# Reading a nanobody interface on ribosomal RNA small subunit methyltransferase A

The target is ribosomal RNA small subunit methyltransferase A from Bacteria, an enzyme that methylates ribosomal RNA. The site considered here poses a mixed chemical problem. Positive side chains (R22, K76, R149, R216, K221) sit among greasy and aromatic ones (P123, W126, F219), so a binder must offer negative charge in some places and hydrophobic surface in others, without confusing the two.

Target sequence: MSTAPSTGDQPPNADDLPRAKRSLGQNFLVDPNTIRAIIGALRASPGDRVFEIGPGRGALTEEMLGQGLEVSVLEKDRVLARYLADRHPQLRVIVGDAMQFAWEGIRGDWRVIGNLPYNVASPIIWDLVARTPAARRMVFTVQKEVAQRLCAAPGSRAYGALSVWVQTFAGVHYERTLGGNVFRPRPKVDSAVVSLDPAGRSLSQAQQEALGQVLRVCFQKRRKQLGSILKSVWSPELEAWLEAQGLDRRVRPEALSPEAFLELARLVGGKI

The binder is a nanobody. Its framework already meets part of the site, and its third loop (CDR3) reaches into the rest.

Starting binder sequence: EVQLVESGGGLVQAGGSLRLSCVASGIDIEDDELAWYRQPPGNERDWVATINDEGTQYADSVKGRFTVSRDNAKNTLYLQMNSLEPEDTATYYCWDDRLIIWGQGTLVTVSS

Folding the sequences together gives this model.
């Protein structure tokens, strides 16, 4: 629709843009200052390679191309993908689902950016950070609650399985809160921008499975103390490890750092 | 073992109803944010419904026809699907957002 030519062009009417599909959870960024702030969080320079997840109508895409970034996009919505490909011949457009994408194919010094649909943000980020250790930096827009969980420190209310997992693979920073007025349609809750600085950590599949199992067992709401949670696999080695840190079996999982969970997974992984 | 197991899928005529169950084991789902997703044949996985402390939310395509609920005593999440249409044909998955875990899926086929 809004393929109007160059000279004398008017800004596209909102009715000329591809409509949001409710089944895909699409909330398009519309505020230029917010768009620039999100891209600024990438800390990218002209020529840097950026992989964008869920470009939507191309709000971030167009600004990044205008800044001279080398942009590739992954878009699930075939109508939006075609729209972007038609408008930007230089853009590499991949039609696919971020929840099922082969992230290991992202090689080299890439940055990742995405205005993620709130209903799939957690599973995407969980999978992505473990599979892209070579990524240079990532910036995501997610629901504010998810951002708080990603960034949560040990002992805080929001600290849980997602916090430990993501922080195992990356430094996580809360960049800013976004009100619903910067999106169309407006989401029901506030959003936030987070940045991730990957640590370059690679875990084997077995190590990842062990860590995931430990996190799921430890962060059940009914379980309170590590000794009770891990009673069936308790060992003198585990006891000694805790004692070396000034801790004992009464410690609560939320007091343990991501590094401590990684060691815990080594000690008890596969046994629970 | 920590897992979510869906059941209750099957073949149903358009206009019919099904109730899906997702039984959690090795975890306690009380107070978790839980969700249903579905993957139509040859398509991507779509969000269907969420239940959390603030209530329930539904994708527009199922609003008014589907109801998500839970029974904490049975550690089970439910999806009641009424007025089914062929477009509802999909594998349905349950999800626990706190622990980042999927179920294995249960297939629903709606014939016209």
């Amino acid at each position: 629709m809004s393929t109007a030519p160059s000279t004398g062009d008017q800004p596209p009417n909102a009715d000329d843009l591809p409509r949001a599909k409710r089944s895909l959870g699409q909330n398009f960024l519309v505020d230029p200052n917010t768009i620039r702030a999100i891209i600024g969080a990438l800390r990218a320079s002209p020529g840097d390679r950026v992989f964008e997840i869920g470009p939507g109508r191309g709000a971030l895409t167009e600004e990044m191309l205008g800044q001279g970034l080398e942009v590739s996009v992954l878009e699930k919505d075939r109508v939006l993908a075609r729209y972007l490909a038609d408008r930007h011949p230089q853009l590499r457009v991949i039609v696919g689902d971020a929840m099922q994408f082969a992230w290991e194919g992202i090689r080299g010094d890439w940055r990742v950016i995405g205005n993620l649909p709130y209903n799939v943000a957690s599973p995407i980020i969980w999978d992505l950070v473990a599979r892209t250790p070579a990524a240079r930096r990532m910036v995501f827009t997610v629901q504010k609650e998810v951002a708080q969980r990603l960034c949560a420190a040990p002992g805080s209310r929001a600290y849980g399985a997602l916090s430990v997992w993501v922080q195992t693979f990356a430094g996580v920073h809360y960049e800013r809160t976004l009100g619903g007025n910067v999106f169309r349609p407006r989401p029901k809750v506030d959003s936030a921008v987070v940045s991730l600085d990957p640590a370059g950590r690679s875990l084997s599949q077995a190590q990842q499975e062990a860590l995931g199992q430990v996190l799921r067992v430890c962060f059940q709401k009914r379980r309170k103390q590590l000794g009770s949670i891990l009673k069936s696999v308790w060992s003198p080695e585990l006891e000694a490890w805790l004692e070396a840190q000034g801790l004992d079996r009464r410690v609560r999982p939320e007091a343990l750092s991501p590094e401590a969970f990684l060691e815990l997974a080594r000690l008890v992984g596969g046994k629970i | 073992e920590v897992q979510l197991v869906e059941s209750g899928g099957g073949l149903v005529q358009a206009g019919g109803s099904l109730r899906l169950s997702c039984v959690a084991s090795g975890i306690d789902i009380e107070d978790d944010e839980l969700a249903w997703y579905r993957q139509p044949p040859g398509n991507e996985r779509d969000w269907v419904a969420t239940i959390n402390d603030e209530g329930t939310q539904y994708a527009d395509s199922v609003k008014g026809r589907f109801t998500v609920s839970r029974d904490n005593a049975k550690n089970t999440l439910y999806l009641q699907m009424n007025s089914l249409e062929p477009e509802d044909t999909a594998t349905y998955y349950c999800w626990d957002d706190r622990l980042i875990i999927w179920g294995q899926g249960t297939l629903v086929t709606v014939s016209s």

Numbering runs sequentially along each chain shown, not by an antibody scheme. The structures and binding effects described here are all computed, plausible perhaps, but not measured.

In the starting design, binder D46 and D60 form salt bridges with target K76 and R22, while binder W95 and W102 lie against target P123. Each candidate below changes the running best, which at first is this design.

## 1. I27S and R98Y

Binder I27, in CDR1, packs against target Q220. Binder R98, in CDR3, hydrogen-bonds through its side chain to the backbone of target F219 and also packs on Q220. This candidate changes both.

It is predicted to diminish binding sharply, so the starting design remains the running best. The model gives no dependable placement, and the new contacts cannot be read. Serine is smaller and more polar than isoleucine, which may cost greasy contact; the part played by Y98 is unclear.

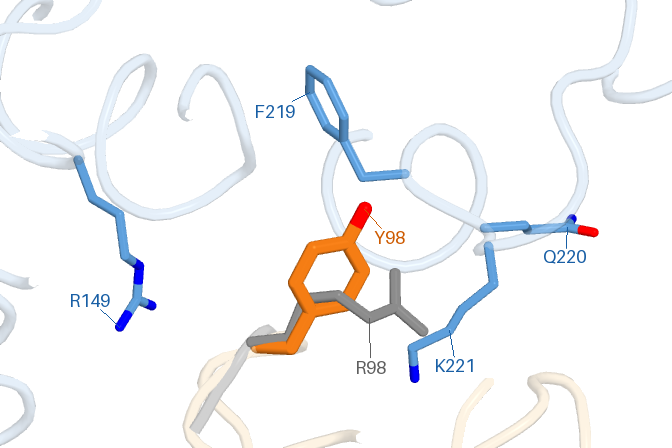
The R98Y change, with the old side chain in gray, the new one in orange and target residues R149, F219, Q220 and K221 in blue. In every panel, a dashed line is a polar contact in that particular model; the text goes by what most predictions agree on, which may be fewer bonds.

## 2. Q57S, L99G and I100M

Binder Q57, in CDR2, only grazes target Y118 and K188. In CDR3, L99 packs on target R216 and F219, and I100 on W126; both also hydrogen-bond to R216 through their own backbones.

The modelled interaction gets far weaker, and the starting design is kept. No trustworthy new interface emerges. Glycine has no side chain to fill leucine's place, a likely contributor, though three changes came together.

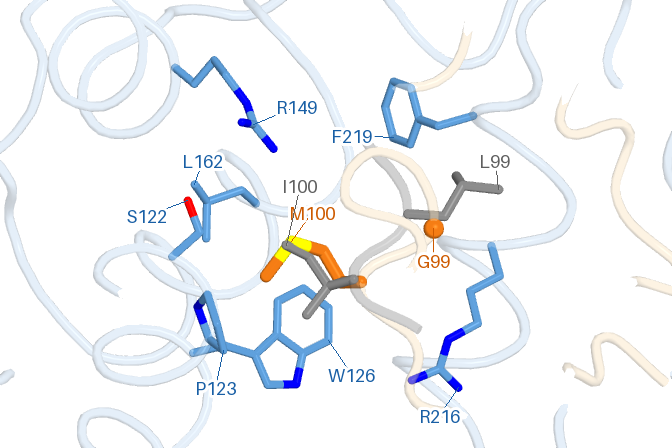
The L99G and I100M changes, shown with target residues P123, W126, R216 and F219.

## 3. D32R, D97E and L99R

Binder D32 has no steady target contact. Binder D97 pairs with target R149 through a salt bridge and a backbone hydrogen bond. L99 is the leucine resting on target R216 and F219.

Binding is predicted to fall steeply, leaving the running best unchanged. The binder's position is again too uncertain to assign contacts. A positive R99 near target R216 would probably be repelled; the effect of E97 cannot be judged in this company.

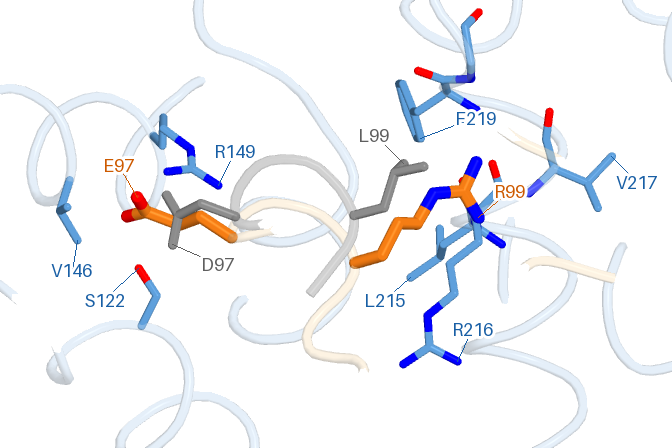
The D97E and L99R changes, laid onto the earlier design's pose, with target residues S122, R149, R216 and F219.

## 4. R98Y and L99G

Two neighbours in CDR3 change: R98, which bonds to the backbone of target F219, and L99, which packs on target R216 and F219.

This candidate, too, is predicted to diminish binding by a large margin, and the starting design carries on. Its interface is unresolved. Losing the leucine side chain may again remove useful hydrophobic contact, but the pair does not show which change matters more.

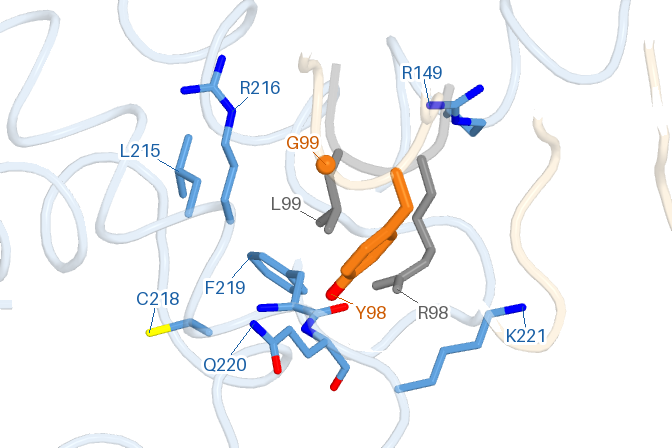
The R98Y and L99G changes, laid onto the earlier design's pose, with target residues R149, R216, F219 and Q220.

## 5. D31W and L99E

Binder D31, in CDR1, makes no steady contact with the target. L99 keeps its greasy contact with target R216 and F219. The changes bring in a large aromatic and a negative charge, respectively.

The modelled interaction weakens greatly, so nothing is carried forward. No reliable contacts replace the old ones. Although E99 could in principle attract target R216, a charged side chain suits hydrophobic F219 poorly, which may help explain the loss.

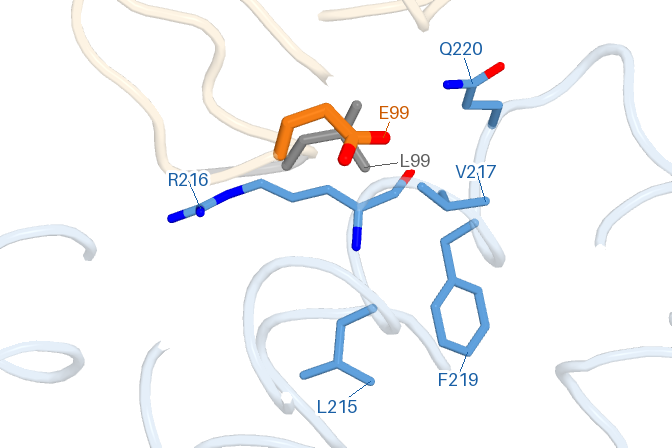
The L99E change, laid onto the earlier design's pose, with target residues R216, V217, F219 and Q220.

## 6. E54R and D97E

Binder E54, in CDR2, touches nothing steadily. Binder D97 holds target R149 by a salt bridge and a backbone hydrogen bond. One change reverses a charge; the other lengthens an acid by one carbon.

Together they are predicted to boost binding, and this candidate becomes the running best. R54 forms a salt bridge with target E145. E97 keeps both links to R149, packs on it and adds a hydrogen bond to target S122. Elsewhere, binder E44 gains a salt bridge with target R78, and I100 reaches L162. Better charge pairing plausibly helps, but the two changes are not separated.

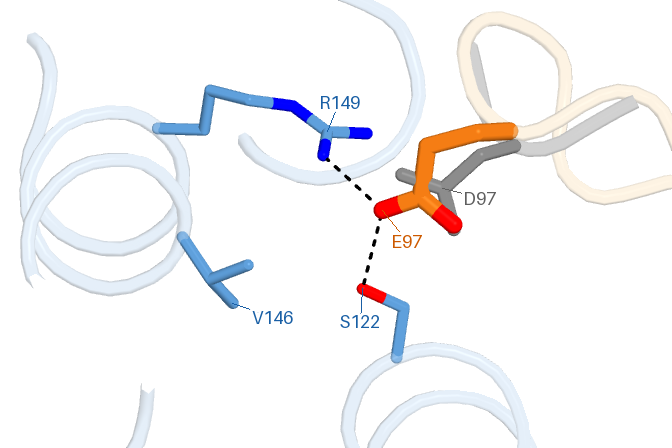
The D97E change, with target residues S122, V146 and R149.

## 7. D28S, R54L and L99S

In the running best, binder D28 forms a salt bridge with target K221, R54 pairs with target E145, and L99 packs on target R216, F219 and now Q220. All three are replaced.

Predicted binding drops heavily; the running best stands. The new arrangement cannot be trusted. Neither S28 nor L54 carries the charge needed for the old salt bridges, and S99 is small and polar, so the losses may add up.

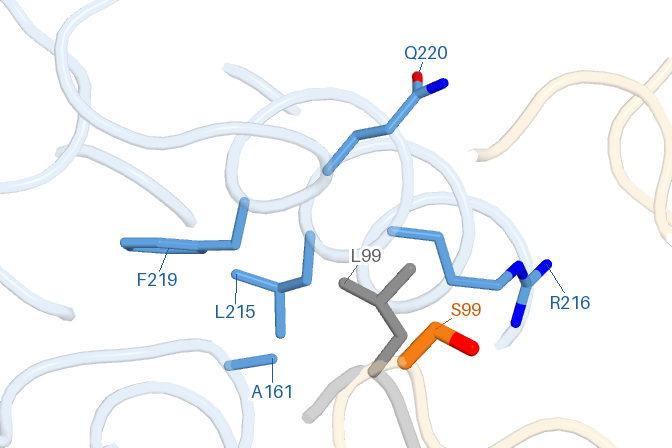
The L99S change, with target residues A161, R216, F219 and Q220.

## 8. W95A and L99I

Binder W95 lies against target P123. L99 spans target R216, F219 and Q220. Here the tryptophan becomes alanine, and the leucine becomes its isomer.

The candidate is predicted to bind much less well and is not kept. Its contacts remain undefined. Alanine gives up tryptophan's broad aromatic surface, a probable cost; I99 is still hydrophobic, so greasiness alone may not satisfy that position.

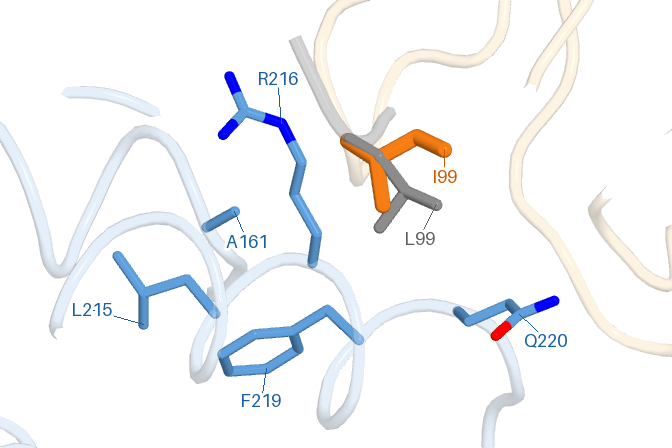
The L99I change, with target residues A161, R216, F219 and Q220.

## 9. E97S, R98N and L99I

Three consecutive CDR3 residues change. E97 engages target S122 and R149, R98 hydrogen-bonds to the backbones of target F219 and Q220, and L99 packs on R216, F219 and Q220.

A large loss of binding is predicted, and the running best is retained. The model does not settle on an interface. S97 has no charge with which to keep the salt bridge to R149, one likely reason among three entangled changes.

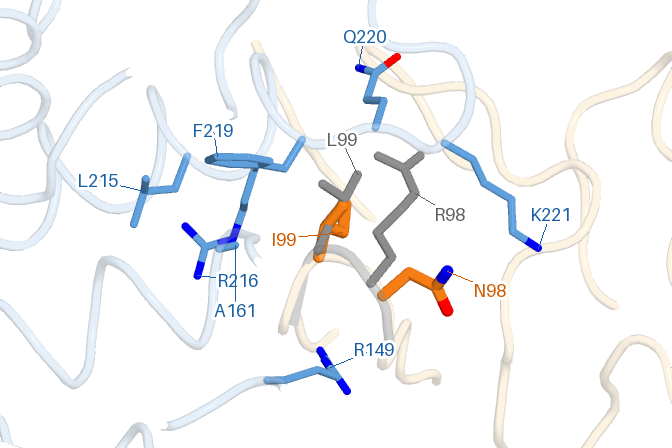
The R98N and L99I changes, with target residues R149, R216, F219 and Q220.

## 10. L99G and I100T

Binder L99 covers target R216, F219 and Q220, while I100 packs on target W126 and L162. Both also hydrogen-bond to R216 through their backbones.

The modelled interaction becomes much weaker, so the running best does not move. Where the changed loop would sit is uncertain. Glycine removes one hydrophobic side chain and threonine makes the other more polar, a poor exchange beside W126 and L162.

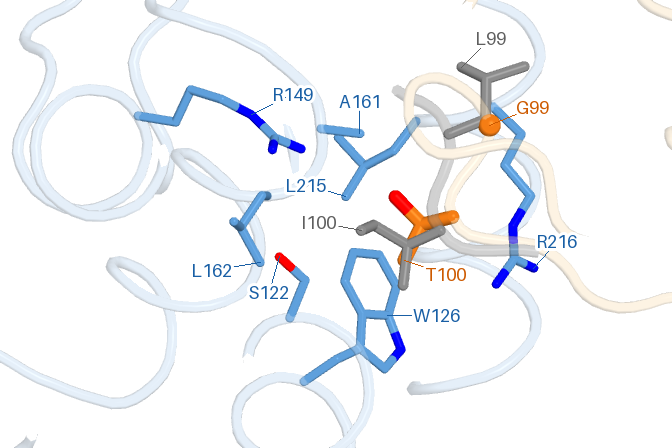
The L99G and I100T changes, laid onto the earlier design's pose, with target residues W126, R149, L162 and R216.

## 11. E97D and L99G

Binder E97 bonds to target S122 and both packs on and pairs with R149. L99 supplies the hydrophobic contact with R216, F219 and Q220. The acid is shortened, and the leucine side chain is removed.

Binding is predicted to decline severely, and the previous design is kept. No firm contacts can be assigned. D97 keeps the negative charge, so the missing leucine side chain may weigh more, though this candidate cannot prove it.

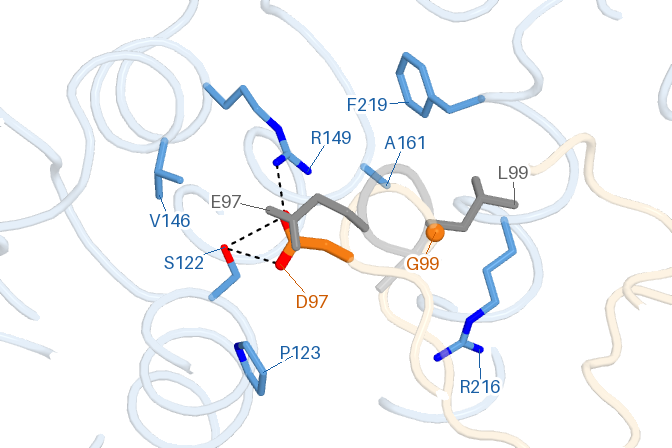
The E97D and L99G changes, with target residues S122, R149, R216 and F219.

## 12. E30S, D53T and R98N

Binder E30 and D53 have no steady target contact. R98 hydrogen-bonds to the backbones of target F219 and Q220 and packs on Q220.

This candidate is predicted to boost binding and becomes the running best. S30 and T53 still touch nothing steadily, and N98 only brushes target R149 and A161. Binder I27 now packs on R216. Since the visible contacts of R98 are lost, the contacts do not explain the gain.

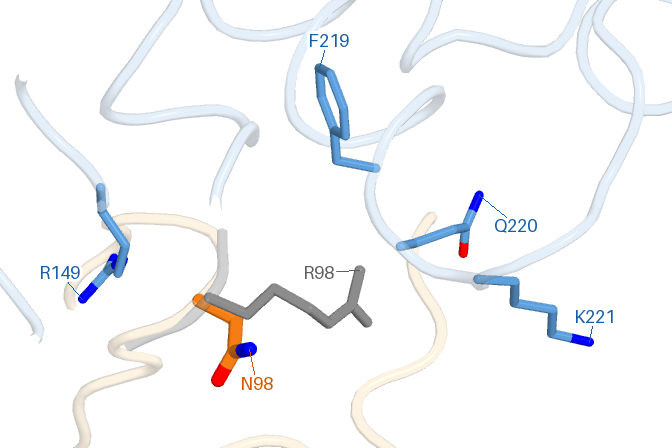
The R98N change, with target residues R149, F219, Q220 and K221.

## 13. G26F and I100T

Binder G26, beside CDR1's I27, lightly touches target V217 and Q220. I100 packs on target W126 and L162. The changes add an aromatic ring at one site and polarity at the other.

Predicted binding is much poorer, and the running best holds. The resulting pose is not dependable. T100 is less hydrophobic than isoleucine, which may suit W126 and L162 badly; F26 could also be too bulky.

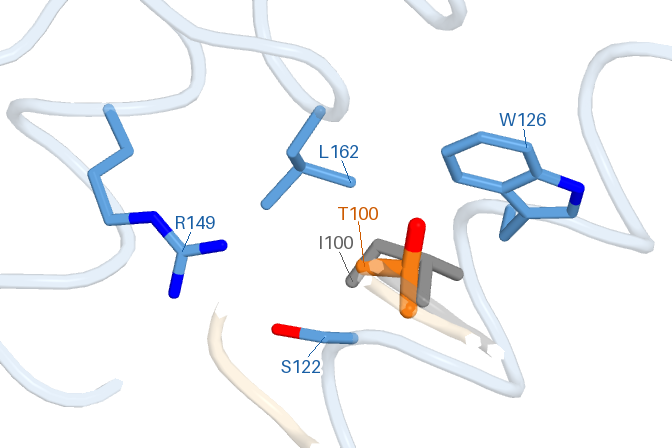
The I100T change, with target residues S122, W126, R149 and L162.

## 14. I27L, N98S and I101T

Binder I27 and I101 both pack on target R216, and N98 makes only slight contact with R149 and A161. Each receives a fairly modest replacement.

Even so, the candidate is predicted to diminish binding strongly and is set aside. Its interface cannot be read with confidence. T101 is more polar than isoleucine, a possible cost, but the contacts do not show which change is responsible.

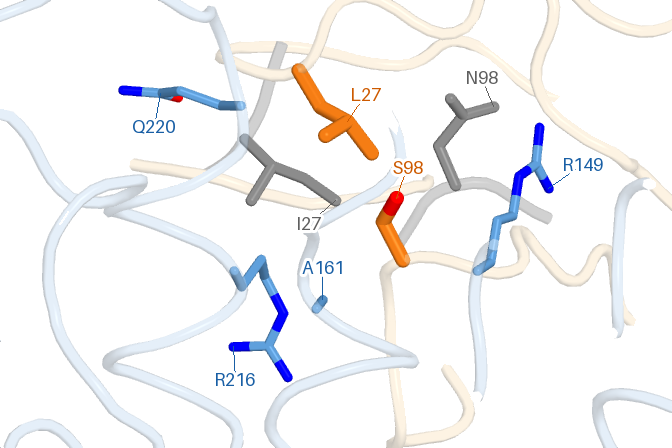
The I27L and N98S changes, with target residues R149, A161, R216 and Q220.

## 15. Q57N and E97D

Binder Q57 has no steady contact in the running best. E97 hydrogen-bonds to target S122, packs on R149 and forms a salt bridge with it. Both side chains become one carbon shorter.

The modelled interaction gets weaker, by a plain rather than a large step, and the running best stays. D97 retains the S122 hydrogen bond and both links to R149 but loses the packing on R149, while I27 shifts to Q220. The shorter acid probably covers R149 less well; N57 still makes no steady contact.

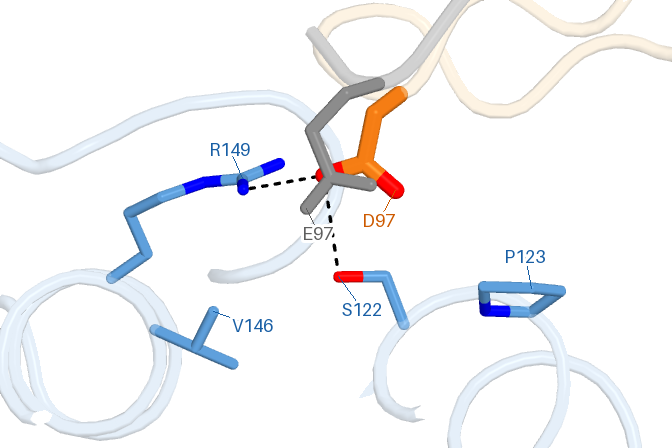
The E97D change, with target residues S122, P123, V146 and R149.

## 16. N98S and L99F

Binder N98 brushes target R149 and A161, and L99 packs on R216, F219 and Q220. The first becomes smaller, the second larger and aromatic.

Binding is predicted to suffer a large loss, so the running best is unchanged. No sound new contacts can be described. F99 remains hydrophobic, but its size may not suit the space leucine occupies.

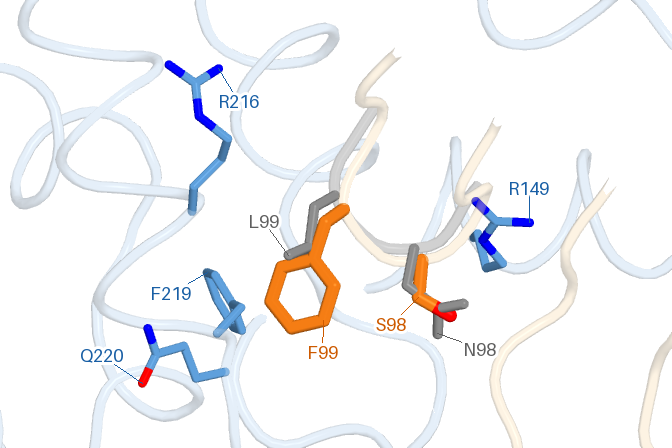
The N98S and L99F changes, with target residues R149, R216, F219 and Q220.

## The overall best

The candidate with E30S, D53T and R98N, built on E54R and D97E, finishes as the overall best. It is predicted to bind far better than the starting design, with moderate confidence in its interface.

Final binder sequence: EVQLVESGGGLVQAGGSLRLSCVASGIDISDDELAWYRQPPGNERDWVATINTRGTQYADSVKGRFTVSRDNAKNTLYLQMNSLEPEDTATYYCWDENLIIWGQGTLVTVSS

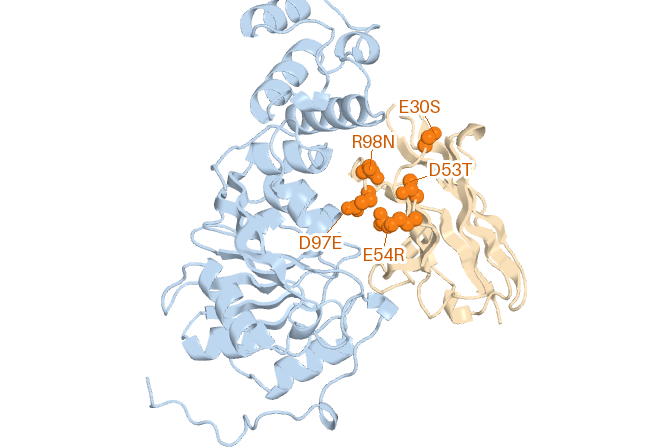
The whole final complex, with the target in pale blue, the binder in pale orange and the side chains that differ from the start as orange spheres.

## What this target wants from a binder

The predictions favor an acid at binder position 97, facing target R149 and S122. Glutamate looks better than aspartate there, although the changes in both informative comparisons came in pairs. Acids at framework positions 46 and 60 also answer target K76 and R22, but neither was varied.

They favor leucine at position 99, against target R216, F219 and Q220. Glycine, serine, arginine, glutamate, isoleucine and phenylalanine all appear in much weaker candidates. Each had company, so the pattern is suggestive rather than proof. Hydrophobic side chains at 100 and 101, and tryptophan at 95, also fit their surroundings; polar or trimmed replacements are best avoided.

Position 98 teaches caution. Asparagine belongs to the best design despite making fewer contacts than arginine, yet it also appears in a failed combination. R54 arrives with a gain, but its salt bridge to target E145 is absent from the final contacts, so its value is uncertain. The safest reading is to keep the acid at 97 and the hydrophobic run at 99 to 101, and to test other changes singly.